# Side-chain replacements in a nanobody against a STAS domain-containing protein

The site on this Sphingomonadales STAS domain-containing protein poses a problem of mixed chemistry. Its strands set hydrophobic side chains among charged ones, beside a loop with exposed backbone, so a binder must cover nonpolar surface without stranding polar groups. All structures and binding effects described here, however plausible, are computed rather than measured.

Target: MFYRPIPQTQLLTKRIVVIATLDVPASYQVGSLMRQCATVMRNQCREANLQVTEVDMKMDLTGTLAVGSLLTKNRRRIGMAVTVRVPTMAIALEVRDRCEARVKRAIATAGITGMAAPYIADGDNGMPALPTFKS

Starting nanobody: QVQLVESGGGLVQPGGSLRLSCVDSRSTLSRSEMNWYRQAPGKERELVAALLTPRVIDYADSVKGRFTISRDNAKNTVYLQMRDLKPEDTAVYYCNLLDLSTFRDSPWGQGTQVTVSS

Predicted complex (target, then binder):
Amino acid sequence: MFYRPIPQTQLLTKRIVVIATLDVPASYQVGSLMRQCATVMRNQCREANLQVTEVDMKMDLTGTLAVGSLLTKNRRRIGMAVTVRVPTMAIALEVRDRCEARVKRAIATAGITGMAAPYIADGDNGMPALPTFKS
Amino acid sequence: QVQLVESGGGLVQPGGSLRLSCVDSRSTLSRSEMNWYRQAPGKERELVAALLTPRVIDYADSVKGRFTISRDNAKNTVYLQMRDLKPEDTAVYYCNLLDLSTFRDSPWGQGTQVTVSS
Repeated sequence: MFYRPIPQTQLLTKRIVVIATLDVPASYQVGSLMRQCATVMRNQCREANLQVTEVDMKMDLTGTLAVGSLLTKNRRRIGMAVTVRVPTMAIALEVRDRCEARVKRAIATAGITGMAAPYIADGDNGMPALPTFKS
Repeated sequence: QVQLVESGGGLVQPGGSLRLSCVDSRSTLSRSEMNWYRQAPGKERELVAALLTPRVIDYADSVKGRFTISRDNAKNTVYLQMRDLKPEDTAVYYCNLLDLSTFRDSPWGQGTQVTVSS
């Protein structure tokens, strides 16, 4: 493992997000795949020597309307996010693209037809967050 | 609190075009996945189009090639351009924002009616 000390006051806090739309029935247990996807994203961030401050996940993202649910069709939507301390936006975008690729691979390895969409958001209100590690 | 107002619906003949608009009063579009849904009488509400970034867009199979979702951040507006409209596109259309920082959806608006009839 390579260590690169970077001054904390010069880091950006960015939230790398991947949203997956999965062609599976509503009874399919997407929780395991979702956790797998979040794990590969976190590992990708750590392999890029980024400090990870938060991992977040949400099943069935679009709060589906009172009349029936997207869940009763062959589509499920899940979200995975990893919040990182990163030196530049350019590095954040590169790591996001790698996270998307890892999520697509995990979906394909599970034998599931689907798609993934990557995004970057601010990880705070413009202020750097101090790192918090949980082992 | 996000408040979304849909507009641009109307009555149109088959093969026609409409552009729906969704205005966001809180200027949150740049941090959100933007979605269009529709609900036909007696049917469940369905996702029609989703836009995460200008390059990452998802459409329902039934509308691919005919509908285009876009946004104008300066106007806080999301659009759904509908072309080659068919009777089965008749529905109330709703927009919705998913806040990517919190994974929370916006409240539903009143929607805008699209009717495709000869």

Numbering is sequential along each chain and follows no antibody scheme. Each mutant is built from and compared with the incumbent, the best design so far.

## L52R+V56I+L100H

Bearing L52R+V56I+L100H, the nanobody is predicted to bind less strongly. Originally, binder Leu52 and Val56 share target Ala117, while binder Leu100 lies against target Ile19 and Tyr119. The mutant cannot be placed reliably, so a poor fit of arginine and histidine on this largely nonpolar surface is only an inference. The starting design stays.

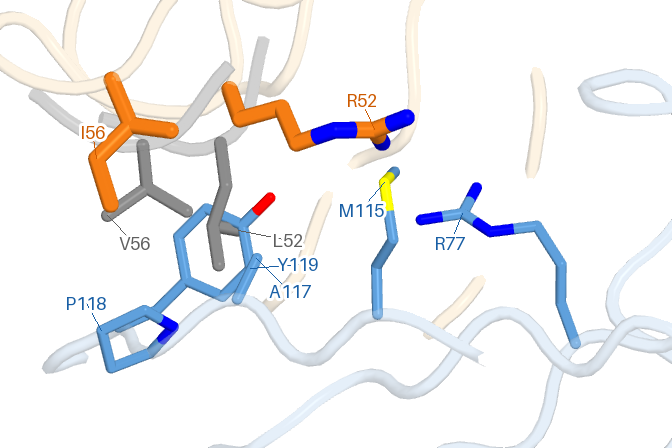
L52R and V56I near target Arg77, Met115, Ala117 and Tyr119, with old side chains gray, new ones orange and target residues blue. In every panel, a dashed line is a polar contact in that particular model; the text counts only contacts that most of the models share.

## L52A+L100V

The prediction for L52A+L100V is that binding goes up. The pose shifts, and binder Ala52 trades packing along target Ala117 to Tyr119 for a backbone hydrogen bond to Tyr119. Binder Val100 still meets target Ile19 and Tyr119 but loses a backbone bond to Arg15. The smaller side chains may let the nanobody settle differently. Both are carried forward.

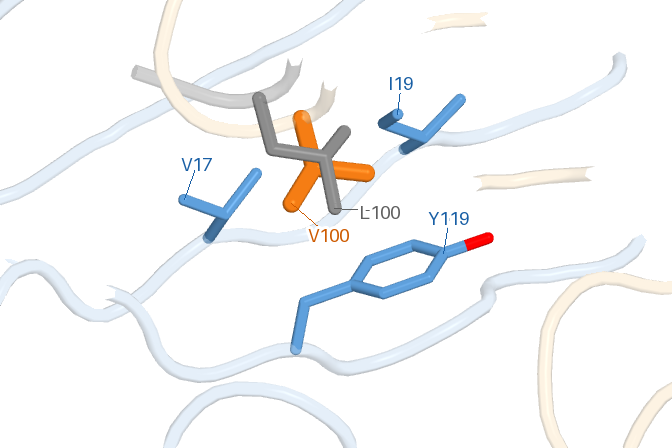
L100V beside target Val17, Ile19 and Tyr119.

## E33V+A52F+D99R

The computed effect of E33V+A52F+D99R, judged against the incumbent, is a large improvement. Binder Phe52 keeps the backbone bond and adds packing against target Ile19, Arg77 and Ala117. Binder Val33 gives up glutamate's salt bridge to that arginine, which hydrogen-bonds to binder Asn35 in the shifted pose. Binder Arg99 makes no lasting contact. The ring's broad coverage plausibly outweighs the lost bridge, though its share is not isolated. All three are kept.

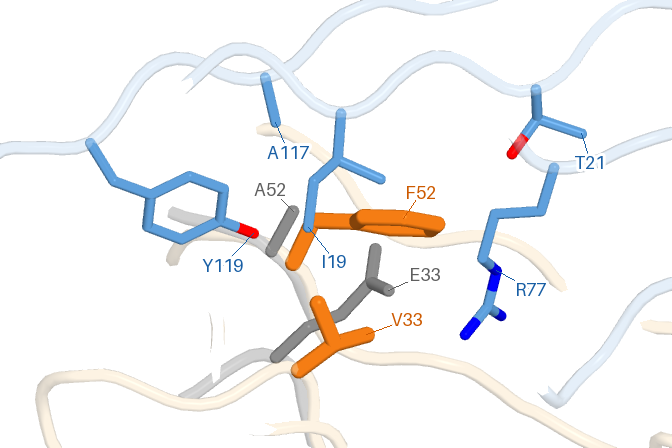
A52F and E33V among target Ile19, Thr21, Arg77, Ala117 and Tyr119.

## T53I+Y59F+D105Y

T53I+Y59F+D105Y greatly weakens predicted binding. Binder Ile53 only grazes target Tyr119, where threonine packed, and binder Phe59 loses a faint contact with target Arg75. Binder Tyr105 engages target Leu61 and Thr62, but the pose moves and framework Tyr37 of the binder lets go of target Thr62 and Gly63. The loss cannot be assigned to one replacement, and none is kept.

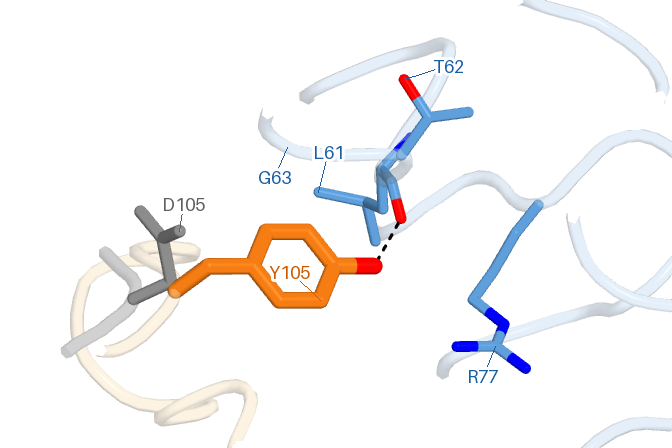
D105Y beside target Leu61, Thr62 and Gly63.

## Y59E+F103M

The Y59E+F103M mutant, set against the incumbent, is modelled as a far weaker binder. Binder Met103 gains target Ile19 and a backbone bond to Lys58, but lacks phenylalanine's contacts with target Val17, Leu61, Met80 and Ala81. A flexible chain probably fills this patch less well than a flat ring. Binder Glu59 forms a backbone bond to target Arg75, and its contribution is unresolved. The incumbent stands.

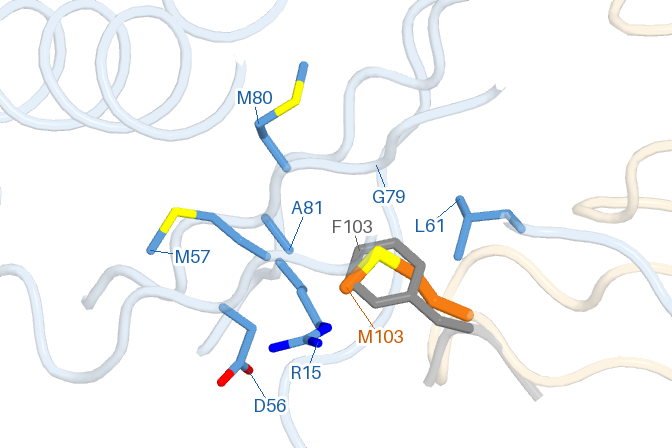
F103M among target Asp56, Met57, Leu61, Gly79, Met80 and Ala81.

## M34L+S101A+D105Y

In silico, the affinity of M34L+S101A+D105Y improves over the incumbent. Where binder Asp105 reached only target Thr62, tyrosine lies along Leu61, Thr62 and Gly63 and hydrogen-bonds to their backbone, although binder Tyr37 loses its bond to that glycine. Binder Ala101 retains a backbone bond to target Arg15, and binder Leu34 has no stable contact.

Fuller coverage of the loop is the likeliest gain, which suggests that the earlier loss with D105Y involved its companions. All three replacements are adopted.

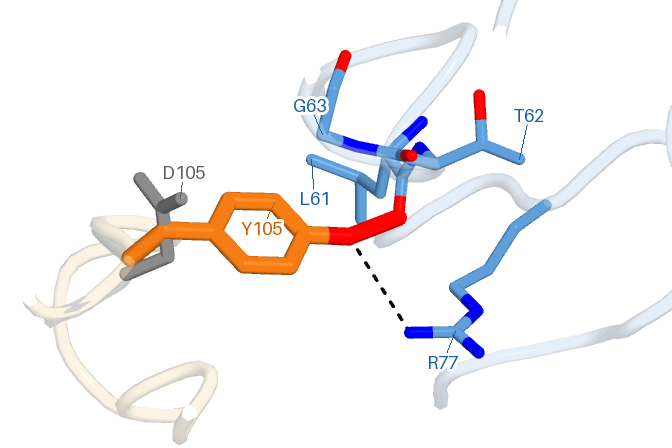
D105Y with target Leu61, Thr62, Gly63 and Arg77.

## F52L+A101T

With F52L+A101T, the nanobody is expected to bind less strongly. Binder Leu52 preserves the backbone bond and the contacts with target Ile19 and Ala117, but no longer rests against Arg77. Binder Thr101 keeps its backbone bond and adds target Asn125. Aromatic faces pair well with arginine, so the missing ring is a reasonable explanation. Neither replacement is retained.

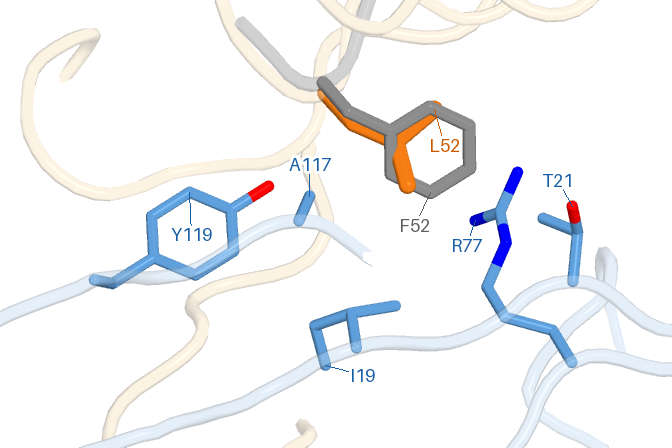
F52L among target Ile19, Thr21, Arg77, Ala117 and Tyr119.

## T53I+L98Y+F103L

For T53I+L98Y+F103L, predicted binding is sharply down. In the incumbent, binder Thr53 meets target Tyr119, binder Leu98 meets target Leu61, and binder Phe103 spans several strands. No dependable pose emerges to show which contact fails, though T53I and removal of the Phe103 ring each featured in an earlier large loss. The incumbent is unchanged.

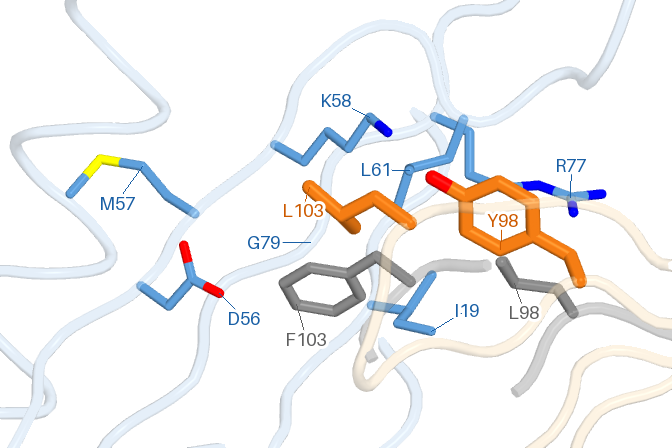
F103L and L98Y overlaid on the earlier design's pose, near target Ile19, Lys58, Leu61 and Gly79.

## F52M+T53V+D58N

The modelled effect of F52M+T53V+D58N is a large reduction in binding. The binder loses the Phe52 ring, the Thr53 hydroxyl and the Asp58 charge, which formed a salt bridge with target Arg75. Any of these could matter, but the mutant's placement is too uncertain to tell. It is set aside.

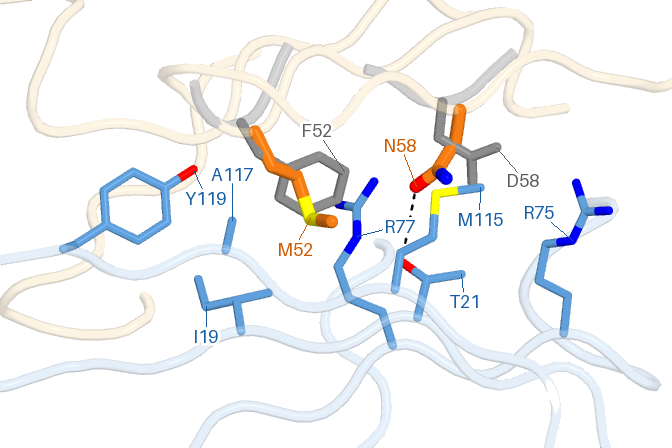
F52M and D58N near target Ile19, Arg75, Arg77, Met115 and Tyr119.

## Y59S+Y105F

Y59S+Y105F improves predicted binding. Binder Phe105 still covers target Leu61, Thr62 and Gly63 without tyrosine's hydrogen bonds, implying that the ring matters more than the hydroxyl. Binder Ser59 maintains a backbone bond to target Arg75, and binder Val33 now sits against target Ile19. These small changes do not clearly explain the gain. Both replacements enter the incumbent.

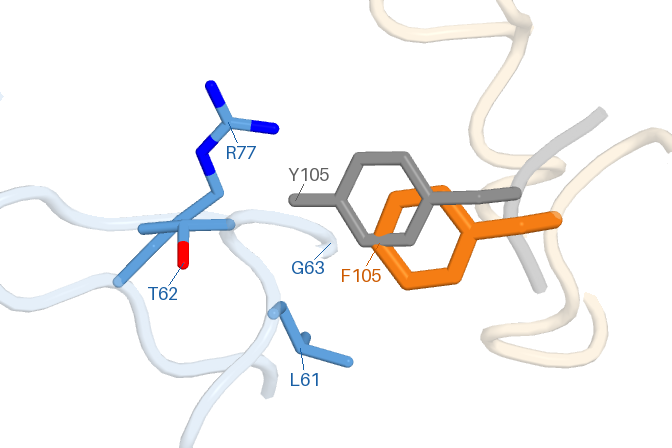
Y105F beside target Leu61, Thr62 and Gly63.

## A101S+R104K+F105D

Set against the incumbent, A101S+R104K+F105D is predicted to be a weaker binder. Binder Asp105 merely brushes target Thr62, and packing is lost elsewhere on target Ile19, Thr21 and Thr64. Binder Ser101 keeps its backbone bond, and neither side chain at binder position 104 engages steadily. This again points to the ring at 105, and the mutant is dropped.

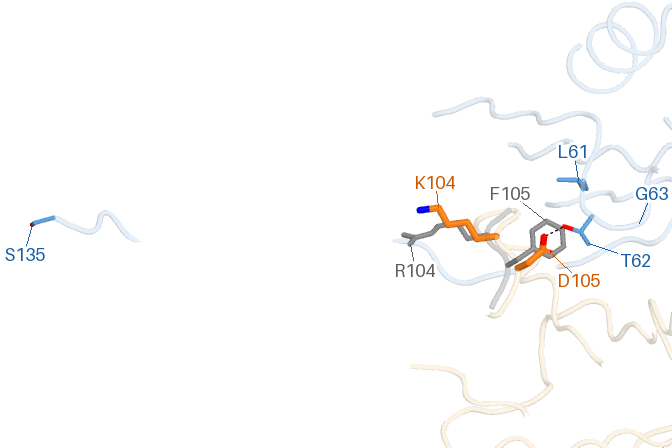
F105D and R104K with target Leu61, Thr62, Gly63 and Ser135.

## A101D+F103W+F105R

The computed affinity of A101D+F103W+F105R declines steeply. Binder Asp101 loses the backbone bond to target Arg15, and binder Arg105 scarcely reaches target Leu61. Binder Trp103 hydrogen-bonds to target Asp56 but leaves Met57 and Met80. The new charges and the bulkier ring may each fit poorly. None is carried forward.

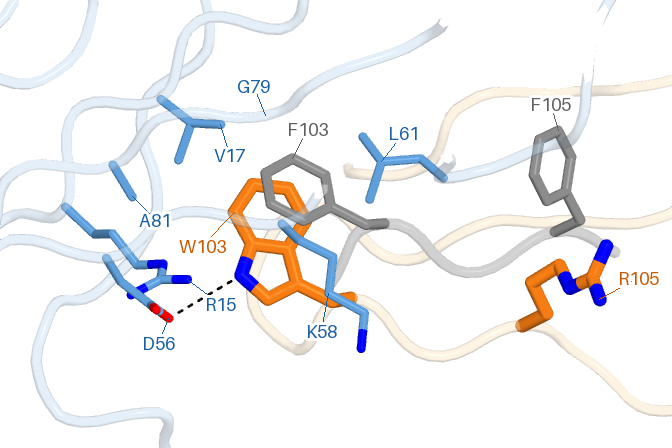
F103W and F105R near target Arg15, Val17, Asp56, Lys58 and Leu61.

## A50Y+I57V+F103L

Bearing A50Y+I57V+F103L, the nanobody is predicted to bind far less strongly. Binder Ala50 and Ile57 had only glancing contacts with target Arg77 and Met115, respectively, and the mutant yields no trustworthy pose. Leucine may underfill the space of binder Phe103, while the added tyrosine could crowd the interface. The incumbent remains.

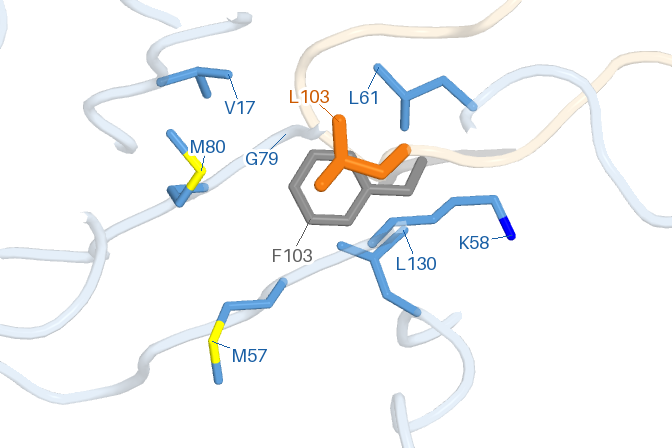
F103L among target Val17, Met57, Lys58, Leu61, Gly79 and Met80.

## R31L+F52S+F105W

The call for R31L+F52S+F105W is that modelled binding is far down. Binder Leu31 and Trp105 retain their predecessors' partners, target Ala121 and the Leu61 loop. Binder Ser52, however, only skims target Ala117 and Tyr119, and binder Thr53 also leaves that tyrosine. Binder Arg55 gains a salt bridge to target Glu100 but nears the like charge of target Lys104. Losing the Phe52 ring is the likeliest cause, and the mutant is discarded.

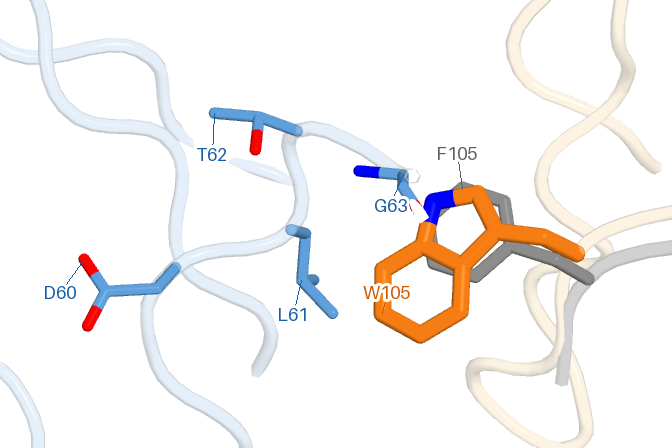
F105W beside target Asp60, Leu61, Thr62 and Gly63.

## R31Q+N35Y

The predicted effect of R31Q+N35Y is a large reduction in binding. Binder Gln31 still contacts target Ala121, whereas binder Tyr35 bonds to the backbone of target Leu61 instead of to Arg77. The pose shifts, moving binder Tyr37 off target Thr62, Gly63 and Thr64 and onto Ala66. The added bulk probably displaces the nanobody, and a new salt bridge from binder Asp58 to target Arg77 does not compensate. Neither replacement is kept.

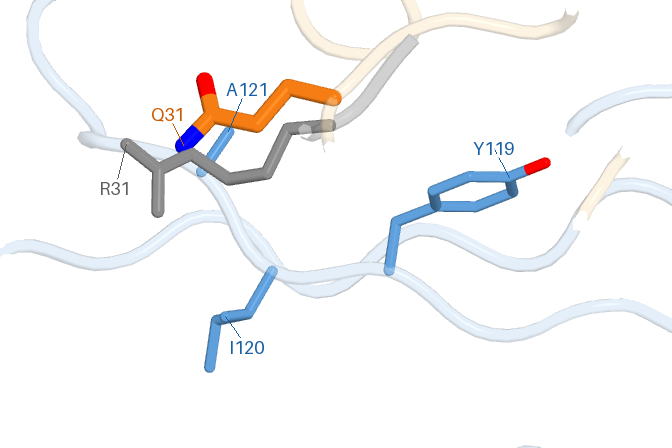
R31Q near target Tyr119, Ile120 and Ala121.

## The resulting design and the target's preferences

The best design is the one reached with Y59S+Y105F. It differs from the start by E33V+M34L+L52F+Y59S+D99R+L100V+S101A+D105F and is predicted to bind far better, with a confidently modelled interface.

Final nanobody: QVQLVESGGGLVQPGGSLRLSCVDSRSTLSRSVLNWYRQAPGKERELVAALFTPRVIDSADSVKGRFTISRDNAKNTVYLQMRDLKPEDTAVYYCNLLRVATFRFSPWGQGTQVTVSS

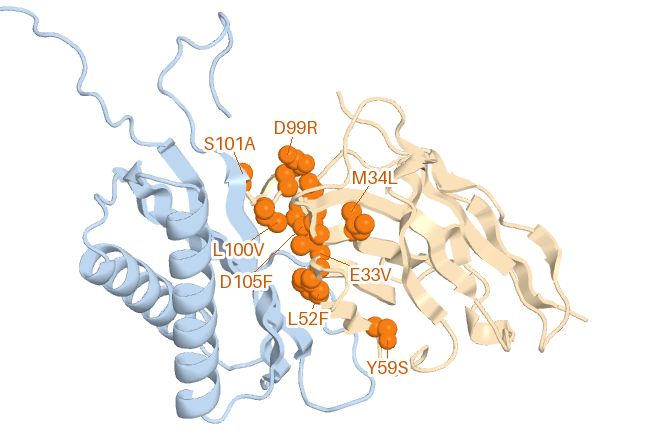
The whole final complex, with the target pale blue, the binder pale orange and side chains that differ from the start as orange spheres.

The predictions favor three phenylalanines on the binder. Phe52 covers target Ile19, Thr21, Arg77 and Ala117, Phe103 fills the patch around target Val17, Met57 and Gly79, and Phe105 lies along target Leu61 to Gly63, where tyrosine also serves. Around them, the favored binder has compact nonpolar residues at 33 and 100, Asn35 and Asp58 as partners for target Arg77 and Arg75, and Tyr37 on the target loop. Backbone hydrogen bonds from binder positions 52, 59 and 101 complete the arrangement.

The predictions disfavor exchanging Phe52 for a nonaromatic residue, replacing Phe103 even with tryptophan, placing a charge at 105, enlarging Asn35, and making Thr53 aliphatic. Because every mutant combines replacements, these preferences remain inferences, best supported where they recur, at binder positions 52, 103 and 105.